Side-chain substitutions in a nanobody against a DUF2922 protein

The starting design is a 125-residue nanobody (VHH) that sets its CDR2 and CDR3 loops against a helix and the neighboring loops of its target, a DUF2922 domain-containing protein from Bacillaceae. Every structure here is a computed model, and every binding outcome is a prediction drawn from such models, with nothing measured.

Target sequence: MVKYKVTYHFNKDLTATRIIEAESKEDAMIAAKAEKVVRFEERGVLYEFNIEDVKMITVSEFAKVKAVKSIY

Starting nanobody, numbered sequentially along the chain: QVQLVESGGGSVQAGGSLRLSCAASGSISSFKAVGWFRQAPGKEREGVAALFIDTGVPYYANSVKGRFTVSLDNAKNTVYLQMNSLKPEDTALYYCAAAEKFSSLFRRASAYDYWGQGTQVTVSA

Computed backbone of the complex, before any changes:
């Protein structure tokens, strides 16, 4: 089972990103579109939007340990 | 509690078609997903297809893509599985299952809260 980085693109400068556990990249894409109102919390920020307002969805594998700005 | 009742199973020759029905005692629109699973003798139960109720987005197992179609009739409170081009390998007990909560692991039986008792599908060569 793999964690996927799912990014919802509203335009080139407006996005929302979440992590989804799925059995494949295809399943993560299916899960990303499963509900008409998308609602989730990431890093203390609560997101909500209509799936119909999304222009593009991208899915990539998420590295298990990823802290882009943190080196310890 | 919620009850799911499958119907439409039976025997058919290879290449034939069957349509399975899953009727719910409560409103189907209250679920997040309704899925179809099957189990052949001596094999593990496997996910076949599912429908996310809110959007109508379906998924299919690779072994049935292009042959099976899942759909919802809200007026009849029923989910269907149309099975075309049936093969002997499709012989199994078919179960309807429903989930109250969304799960991204929707191929797994553990994602589903309610289960029917199953309807037998037998496909002869």
């Amino acid at each position: 089972m793999v964690k996927y980085k799912v990014t919802y693109h509203f335009n080139k400068d407006l996005t929302a990103t979440r992590i989804i556990e799925a059995e494949s990249k295809e399943d993560a894409m299916i899960a990303a579109k499963a509900e008409k109102v998308v609602r989730f919390e990431e890093r203390g920020v609560l997101y909500e939007f209509n799936i119909e307002d999304v222009k593009m969805i991208t899915v990539s594998e998420f590295a298990k340990v990823k802290a882009v700005k943190s080196i310890y | 509690q919620v009850q799911l009742v499958e119907s439409g199973g039976g025997s058919v020759q290879a290449g034939g078609s069957l349509r399975l029905s899953c009727a719910a005692s409560g409103s189907i629109s209250s679920f997040k997903a309704v899925g179809w699973f099957r189990q052949a003798p001596g094999k593990e139960r496997e996910g076949v297809a599912a429908l996310f109720i809110d959007t109508g987005v379906p998924y299919y197992a690779n072994s049935v893509k292009g042959r099976f179609t899942v759909s919802l009739d809200n007026a009849k409170n029923t989910v269907y599985l149309q099975m075309n081009s049936l093969k002997p390998e499709d012989t199994a007990l078919y179960y309807c299952a429903a989930a109250e909560k969304f799960s991204s692991l929707f191929r797994r039986a553990s994602a589903y809260d309610y289960w029917g008792q199953g309807t037998q599908v037998t496909v002869s060569a």

The binder's Phe52, Phe102 and Phe106 cover the target's Ile30 and Ala31 on the helix and Ala34 just past it. On one side, the binder's Lys32, Asp54 and Thr55 meet the target loop from Ala34 to Lys36. On the other, the binder's Ser104 and Leu105 lie by target Glu21 and Ala22, while its Arg107 and Arg108 form salt bridges with target Asp27 and Glu23. Each design is built on the running best, initially this one, and compared with it.

The first design has alanine in place of Phe52, whose ring in CDR2 lies against target Ile30 and Ala34. This is predicted to strengthen binding and becomes the running best. Ala52 keeps only the Ala34 contact, and the binder's Lys32 loses its salt bridge, but its Val57 reaches target Ile30 and its Thr55 gains a hydrogen bond to the target's Lys33 backbone. CDR2 may settle differently around the smaller side chain.

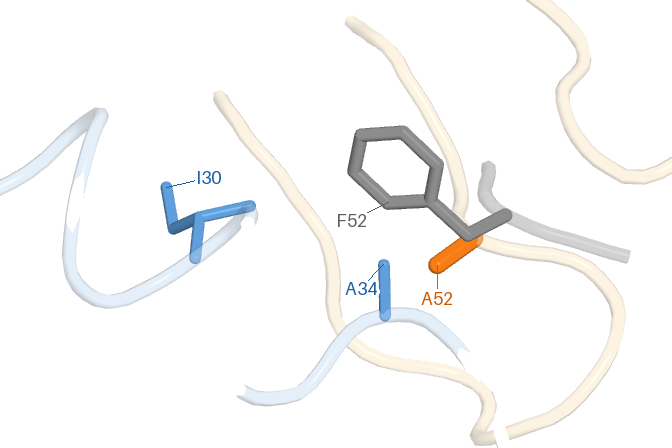
Alanine in place of Phe52 beside target Ile30 and Ala34, with the old side chain gray, the new one orange and the target's residues blue. Only one of the repeated predictions is pictured each time, with dashes for its possible hydrogen bonds; a bond that most other predictions lack is treated as absent in the text.

Next comes tryptophan in place of Ser104, a CDR3 residue that hydrogen-bonds to the backbone of target Glu21. The substitution is predicted to weaken binding and is dropped. The indole lies between the target's strands and helix, touching Val6, Arg18, Ile20, Ala28, Ala31 and Ala32. The serine's hydrogen bond and the binder's Val57 contact with target Ile30 are lost, but with so much new contact the result is not readily explained.

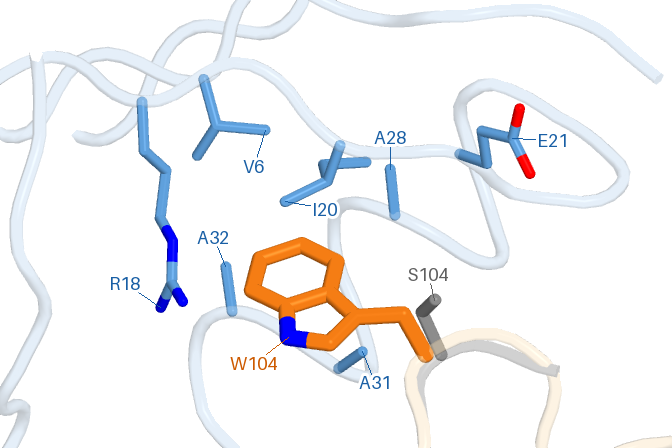
Tryptophan in place of Ser104, with target residues including Val6, Arg18, Ile20 and Ala31.

Another design combines asparagine in place of Asp54, which contacts target Glu35 and Lys36, with phenylalanine in place of Ser104, the partner of the target's Glu21 backbone. By the model it is far less likely to bind, and neither is kept. Phe104 reaches much the same patch as tryptophan did, while Asn54 retains just a backbone hydrogen bond to target Lys36. A looser CDR2 may contribute, but the two effects cannot be separated.

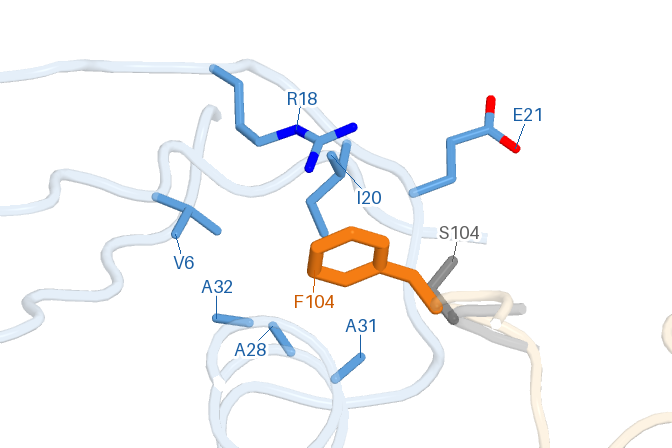
Phenylalanine in place of Ser104, with target residues including Arg18, Ile20, Ala28 and Ala31.

Isoleucine in place of Thr55 removes a CDR2 residue that hydrogen-bonds to the backbone of target Lys33 and Ala34 and rests along Ala34 to Lys36. This is predicted to be tolerated, without gain, so threonine stays. Ile55 touches only Ala34, but the binder's Phe102 gains contact with target Ile30 and a backbone hydrogen bond to Glu35, which may compensate.

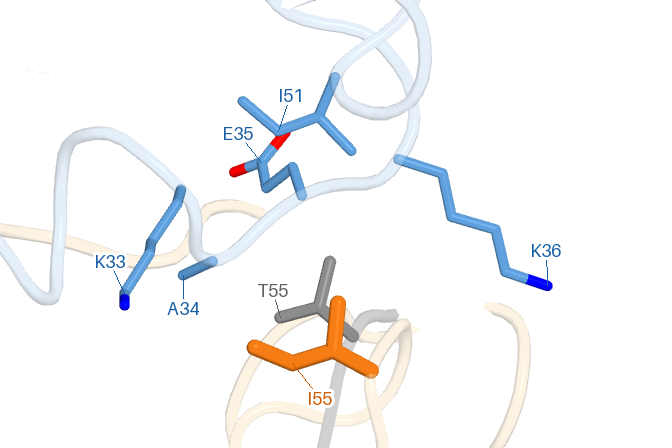
Isoleucine in place of Thr55 beside target Lys33, Ala34, Glu35 and Lys36.

The next design has glutamine in place of Tyr59, which leans on target Ile30, and alanine in place of Ser104, removing the hydroxyl by target Glu21. The pair is predicted to impair binding severely and is set aside. Gln59 still meets Ile30, and Ala104 touches target Ala22 but makes no hydrogen bond. Losing either that bond or the aromatic cover on Ile30 could be responsible.

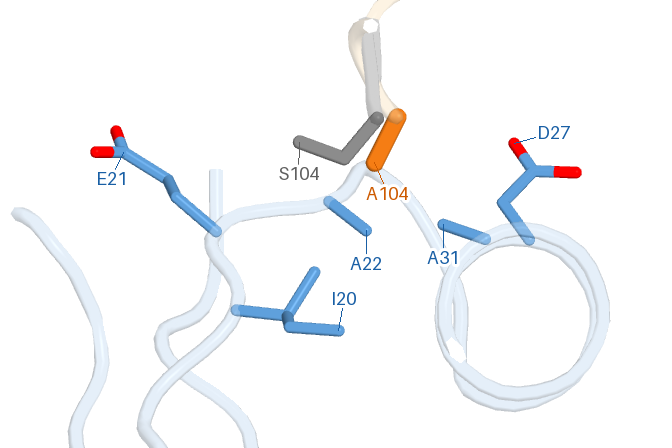
Alanine in place of Ser104, with target residues including Ile20, Glu21 and Ala22.

Isoleucine in place of Phe106 changes the CDR3 residue lying over Asp27 and Ile30 of the target helix. Binding is predicted to weaken, and phenylalanine is retained. Ile106 touches the same residues, and the binder's Arg107 even gains a hydrogen bond to target Ser24. A branched side chain probably covers this surface less well than a flat ring.

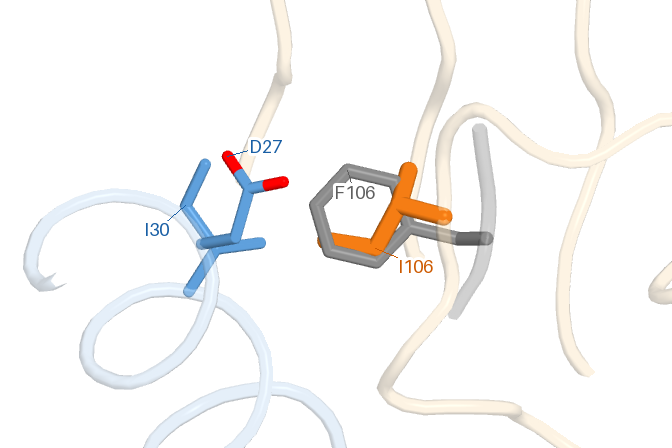
Isoleucine in place of Phe106 beside target Asp27 and Ile30.

Asparagine in place of Phe106 puts an amide at that same spot on target Asp27 and Ile30. This is predicted to be highly damaging and is not kept. The model cannot place the nanobody reliably, so there are no new contacts to interpret. The likely problem is a small polar group where the helix needs broad hydrophobic cover.

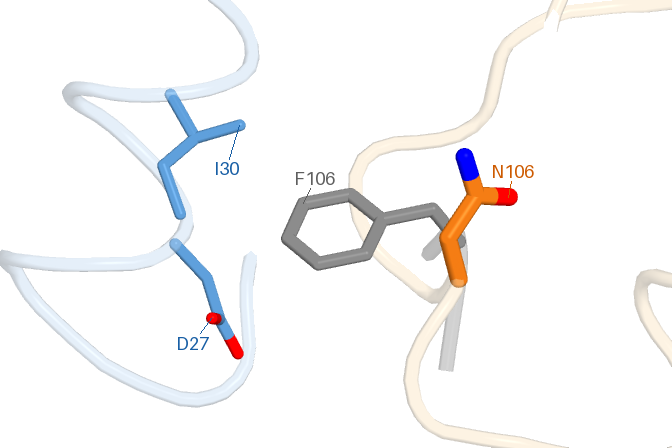
Asparagine in place of Phe106, with target Asp27 and Ile30.

Now comes phenylalanine in place of Ala52, which touches target Ala34, together with lysine in place of Pro58, which only grazes target Ile30. Predicted binding is essentially unchanged, and the running best stands. The ring regains Ile30 and the binder's Lys32 again pairs with target Glu35, while Lys58 stays peripheral. Since this is the starting design plus Lys58, the lysine may offset the earlier disadvantage of Phe52.

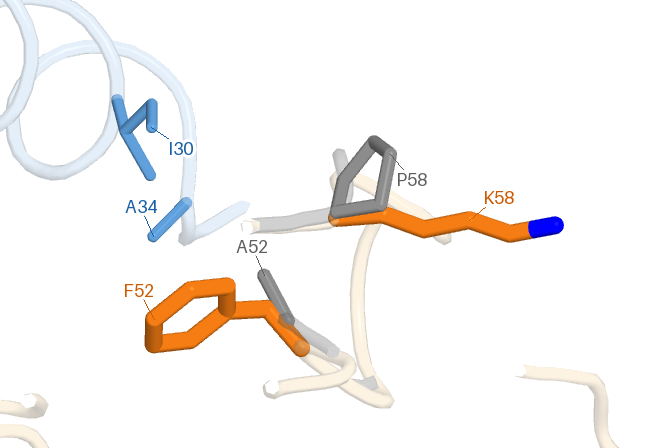
Phenylalanine in place of Ala52 and lysine in place of Pro58, with target Ile30 and Ala34.

Threonine in place of Ser104, at the target's Glu21 backbone, is paired with serine in place of Arg108, which touches target Met1 and forms a salt bridge with Glu23. The model makes this design much less likely to bind, and it is dropped. Thr104 preserves the hydrogen bond, whereas Ser108 makes no lasting contact. The lost charge pair may matter, but so may the added methyl group at 104.

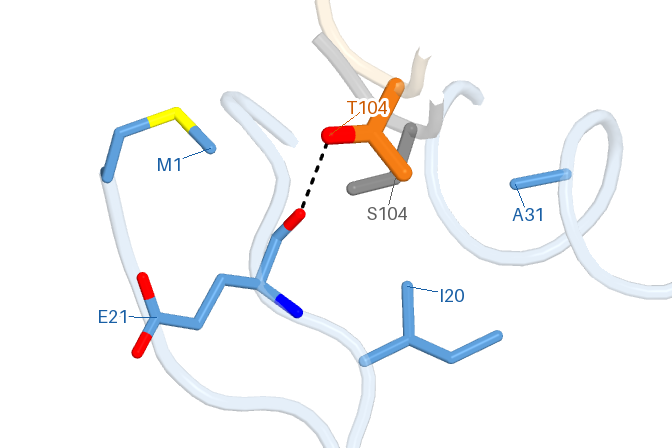
Threonine in place of Ser104, with target Met1, Ile20, Glu21 and Ala31.

Threonine in place of Arg107 removes a CDR3 side chain that, in the running best, forms salt bridges with target Glu23 and Asp27. The substitution is predicted to be tolerated but no better, so arginine remains. Thr107 scarcely reaches either acid. These bridges may be worth little, as is common when water competes for the charges.

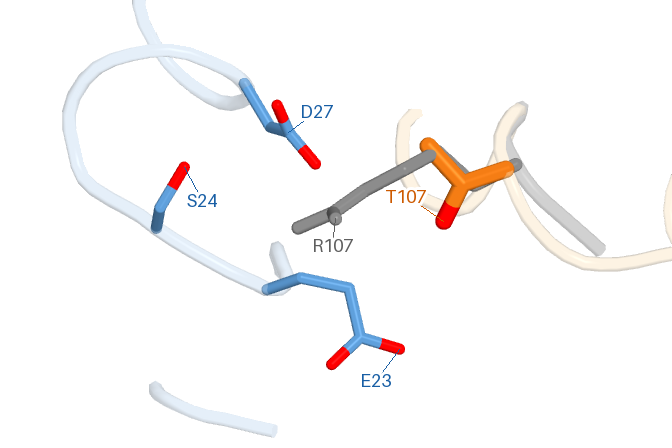
Threonine in place of Arg107 beside target Glu23, Ser24 and Asp27.

The following design has phenylalanine in place of Ala52, next to target Ala34, and tryptophan in place of Ser104, next to target Glu21. Together they are predicted to improve binding, and both enter the running best. Trp104 occupies the same patch between strands and helix as before, and Phe52 now touches target Ala31 as well as Ile30 and Ala34. The binder's Phe106 also reaches Ala31, and its Lys32 salt bridge returns. Tryptophan was unfavorable alongside Ala52, so its value appears to depend on Phe52, perhaps because the rings together enclose the helix around Ala31.

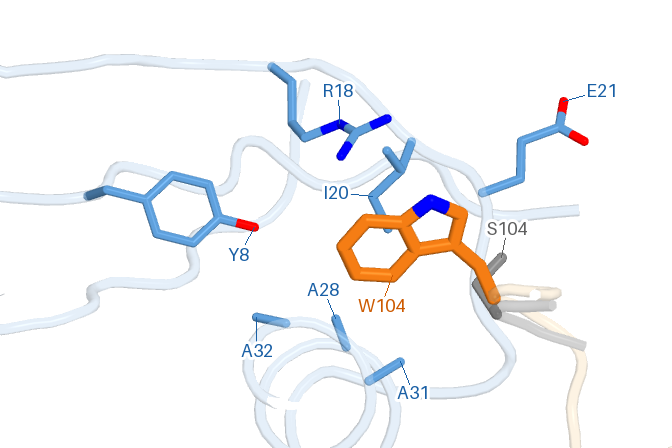
Tryptophan in place of Ser104, with target residues including Tyr8, Arg18, Ile20 and Ala31.

Glutamate in place of Asp54 lengthens the acid that rests on target Glu35 and Lys36. Predicted binding hardly moves, and aspartate is kept. Glu54 loses those close contacts but still hydrogen-bonds to the Lys36 backbone, which may be all this position needs to do.

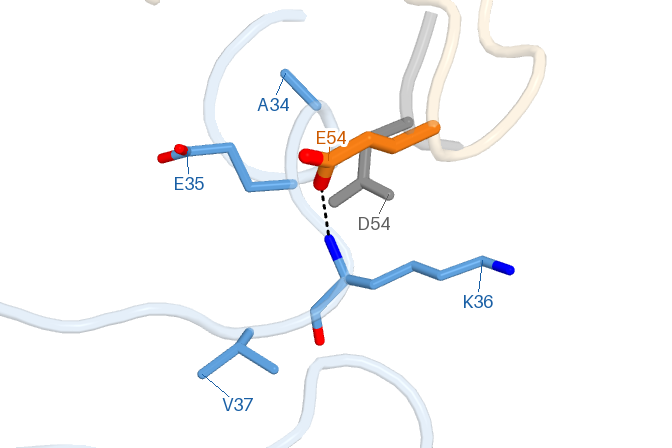
Glutamate in place of Asp54 beside target Ala34, Glu35, Lys36 and Val37.

Next are glutamate in place of Val57, which now touches target Lys33, and lysine in place of Phe102, which covers target Ala31, Ala34 and Glu35. The combination is predicted to impair binding and is not carried forward. Glu57 hardly meets the target. Lys102 hydrogen-bonds to the Ala31 backbone and touches Glu35, but brings its charge near target Arg18. Repulsion and lost hydrophobic contact are both plausible, and neither substitution can be singled out.

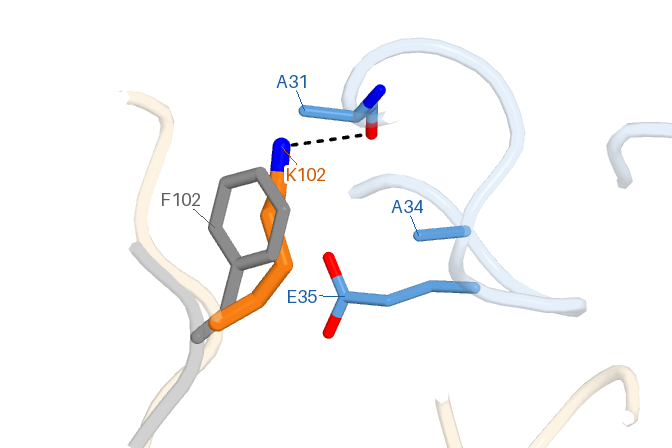
Lysine in place of Phe102 beside target Ala31, Ala34 and Glu35.

Arginine in place of Phe102 changes only that ring over target Ala31, Ala34 and Glu35. Binding is predicted to weaken sharply, so the ring stays. Arg102 forms a salt bridge with Glu35 and a hydrogen bond to the Ala31 backbone, yet it too sits close to target Arg18. These polar gains apparently cannot pay for a missing aromatic face and a nearby like charge.

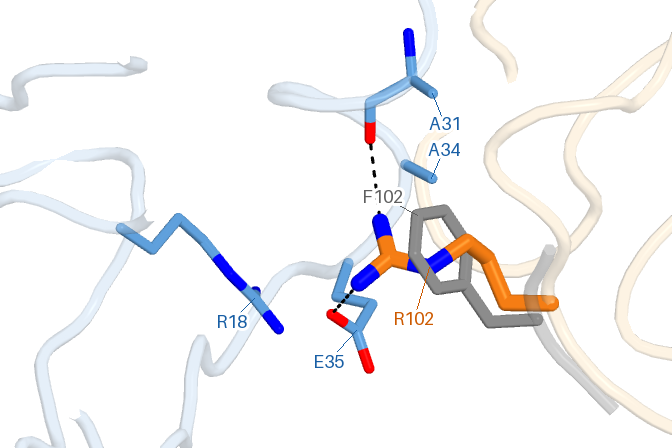
Arginine in place of Phe102, with target Arg18, Ala31, Ala34 and Glu35.

Glutamate in place of Asp54, by target Glu35 and Lys36, returns with histidine in place of Trp104, which spans the patch between the target's strands and helix. This design is far less likely to bind, by the model, and is discarded. Glu54 keeps its hydrogen bond, but His104 reaches only target Ile20 and Ala31. Glutamate alone was neutral, so the smaller, more polar ring is the probable cause.

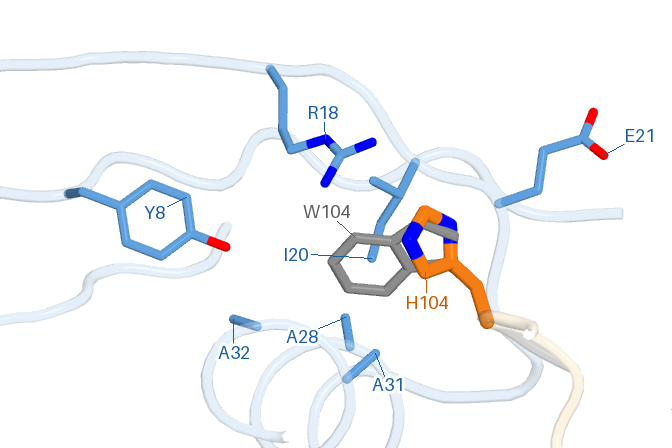
Histidine in place of Trp104, with target residues including Arg18, Ile20, Ala28 and Ala31.

Glutamate in place of Phe106 introduces an acid where the ring covers target Asp27, Ile30 and Ala31. It is predicted to be very damaging and is dropped. As with asparagine, no dependable bound arrangement emerges. A carboxylate would presumably be repelled by Asp27 while leaving the hydrophobic surface uncovered.

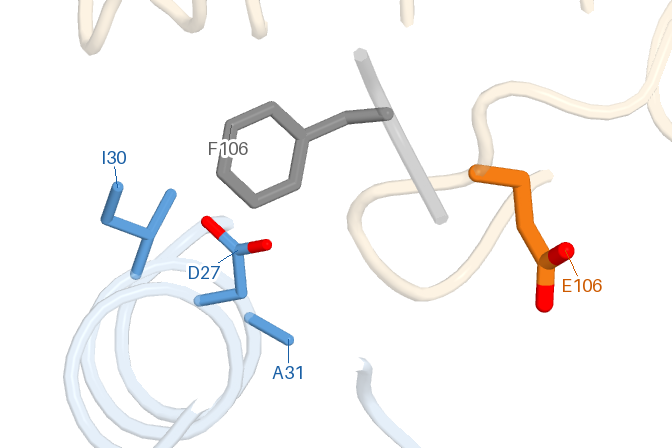
Glutamate in place of Phe106, with target Asp27, Ile30 and Ala31.

Leucine in place of Phe52 puts an aliphatic side chain at the contact with target Ile30, Ala31 and Ala34. The model predicts that this greatly impairs binding, and Phe52 remains. Leu52 touches only Ala34, the binder's Thr55 loses its hydrogen bonds to the target backbone, and its Asp54 ends up near the like charge of target Glu35. Alanine was favorable alongside Ser104, so the ring seems to be needed specifically in the arrangement with Trp104.

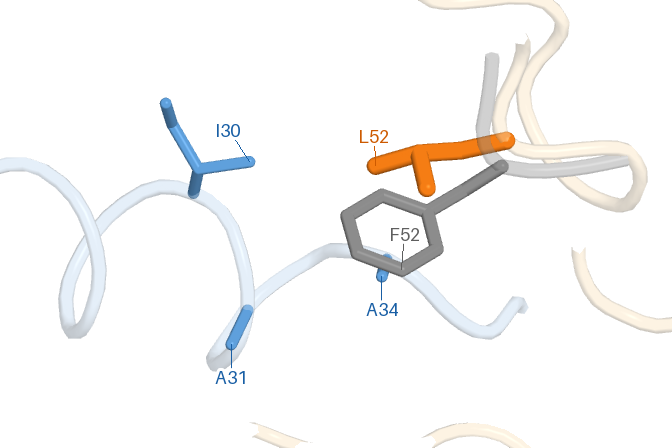
Leucine in place of Phe52 beside target Ile30, Ala31 and Ala34.

Asparagine in place of Arg108 takes away a salt bridge with target Glu23. No real change in binding is predicted, and the running best keeps arginine. Asn108 only brushes Glu23, but the binder's Arg107 takes over the bridge, suggesting that the neighboring arginines can cover for each other here.

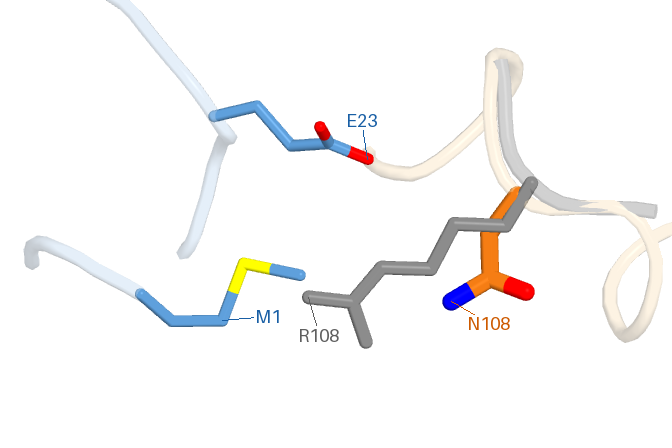
Asparagine in place of Arg108, with target Met1 and Glu23.

Lysine in place of Pro58 now comes alone, at a CDR2 position that merely skims target Ile30. It is predicted to be advantageous and joins the running best. Lys58 itself remains marginal, but the binder's Val57 gains contact with Ile30 and its Arg107 with target Glu23. The benefit is probably indirect, perhaps from freeing the backbone of proline's constraint, though the contacts do not settle this.

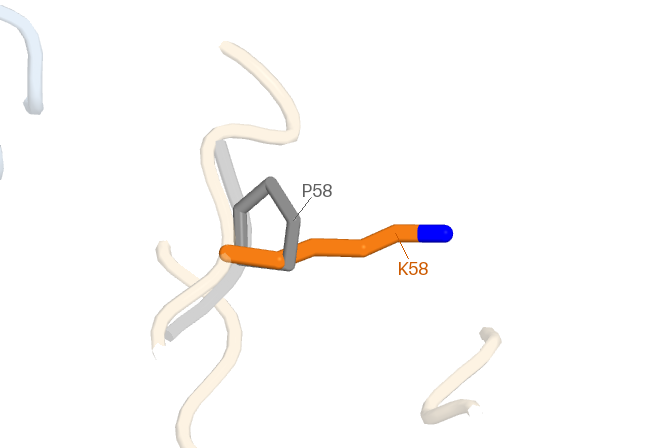
Lysine in place of Pro58, with no target residue close enough to be drawn.

That design is the best overall and is predicted to bind much more strongly than the start, with a confidently modeled interface. Because Phe52 was restored, it differs from the start only by Lys58 and Trp104.

Final sequence: QVQLVESGGGSVQAGGSLRLSCAASGSISSFKAVGWFRQAPGKEREGVAALFIDTGVKYYANSVKGRFTVSLDNAKNTVYLQMNSLKPEDTALYYCAAAEKFSWLFRRASAYDYWGQGTQVTVSA

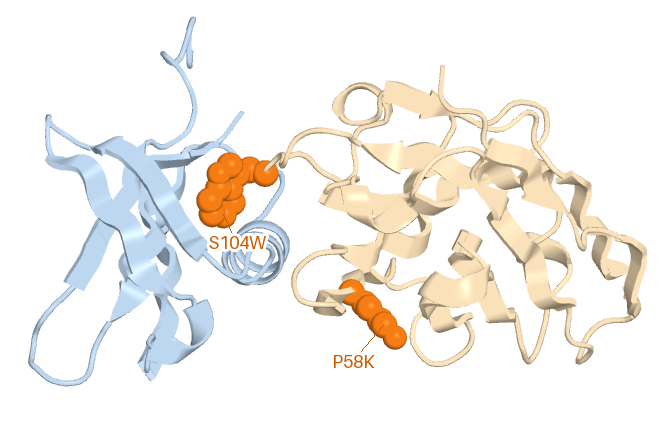
The whole final complex, with the target pale blue, the binder pale orange and the side chains that differ from the start as orange spheres.

For this target, the predictions favor aromatic cover around the helix at Ile30 and Ala31 and the adjoining Ala34. Phenylalanines at binder positions 52, 102 and 106 supply it, with tryptophan at 104 extending toward the target's strands. Positions 52 and 104 are best chosen together, since tryptophan is favored only with Phe52 present. The predictions disfavor leucine at 52 and histidine at 104 in that arrangement, a positive charge at 102 near target Arg18, and polar or acidic residues at 106, where even isoleucine falls short.

The edges are more forgiving in the models. Binder position 54 accepts either acid while keeping its hydrogen bond to the target's Lys36 backbone, and 55 accepts threonine or isoleucine. Either arginine at 107 or 108, facing target Glu23 and Asp27, can be replaced by a small polar residue, although serine at 108 fared badly together with Thr104, and removing both arginines is untested. At 58, just outside the main contact, the predictions favor lysine over proline.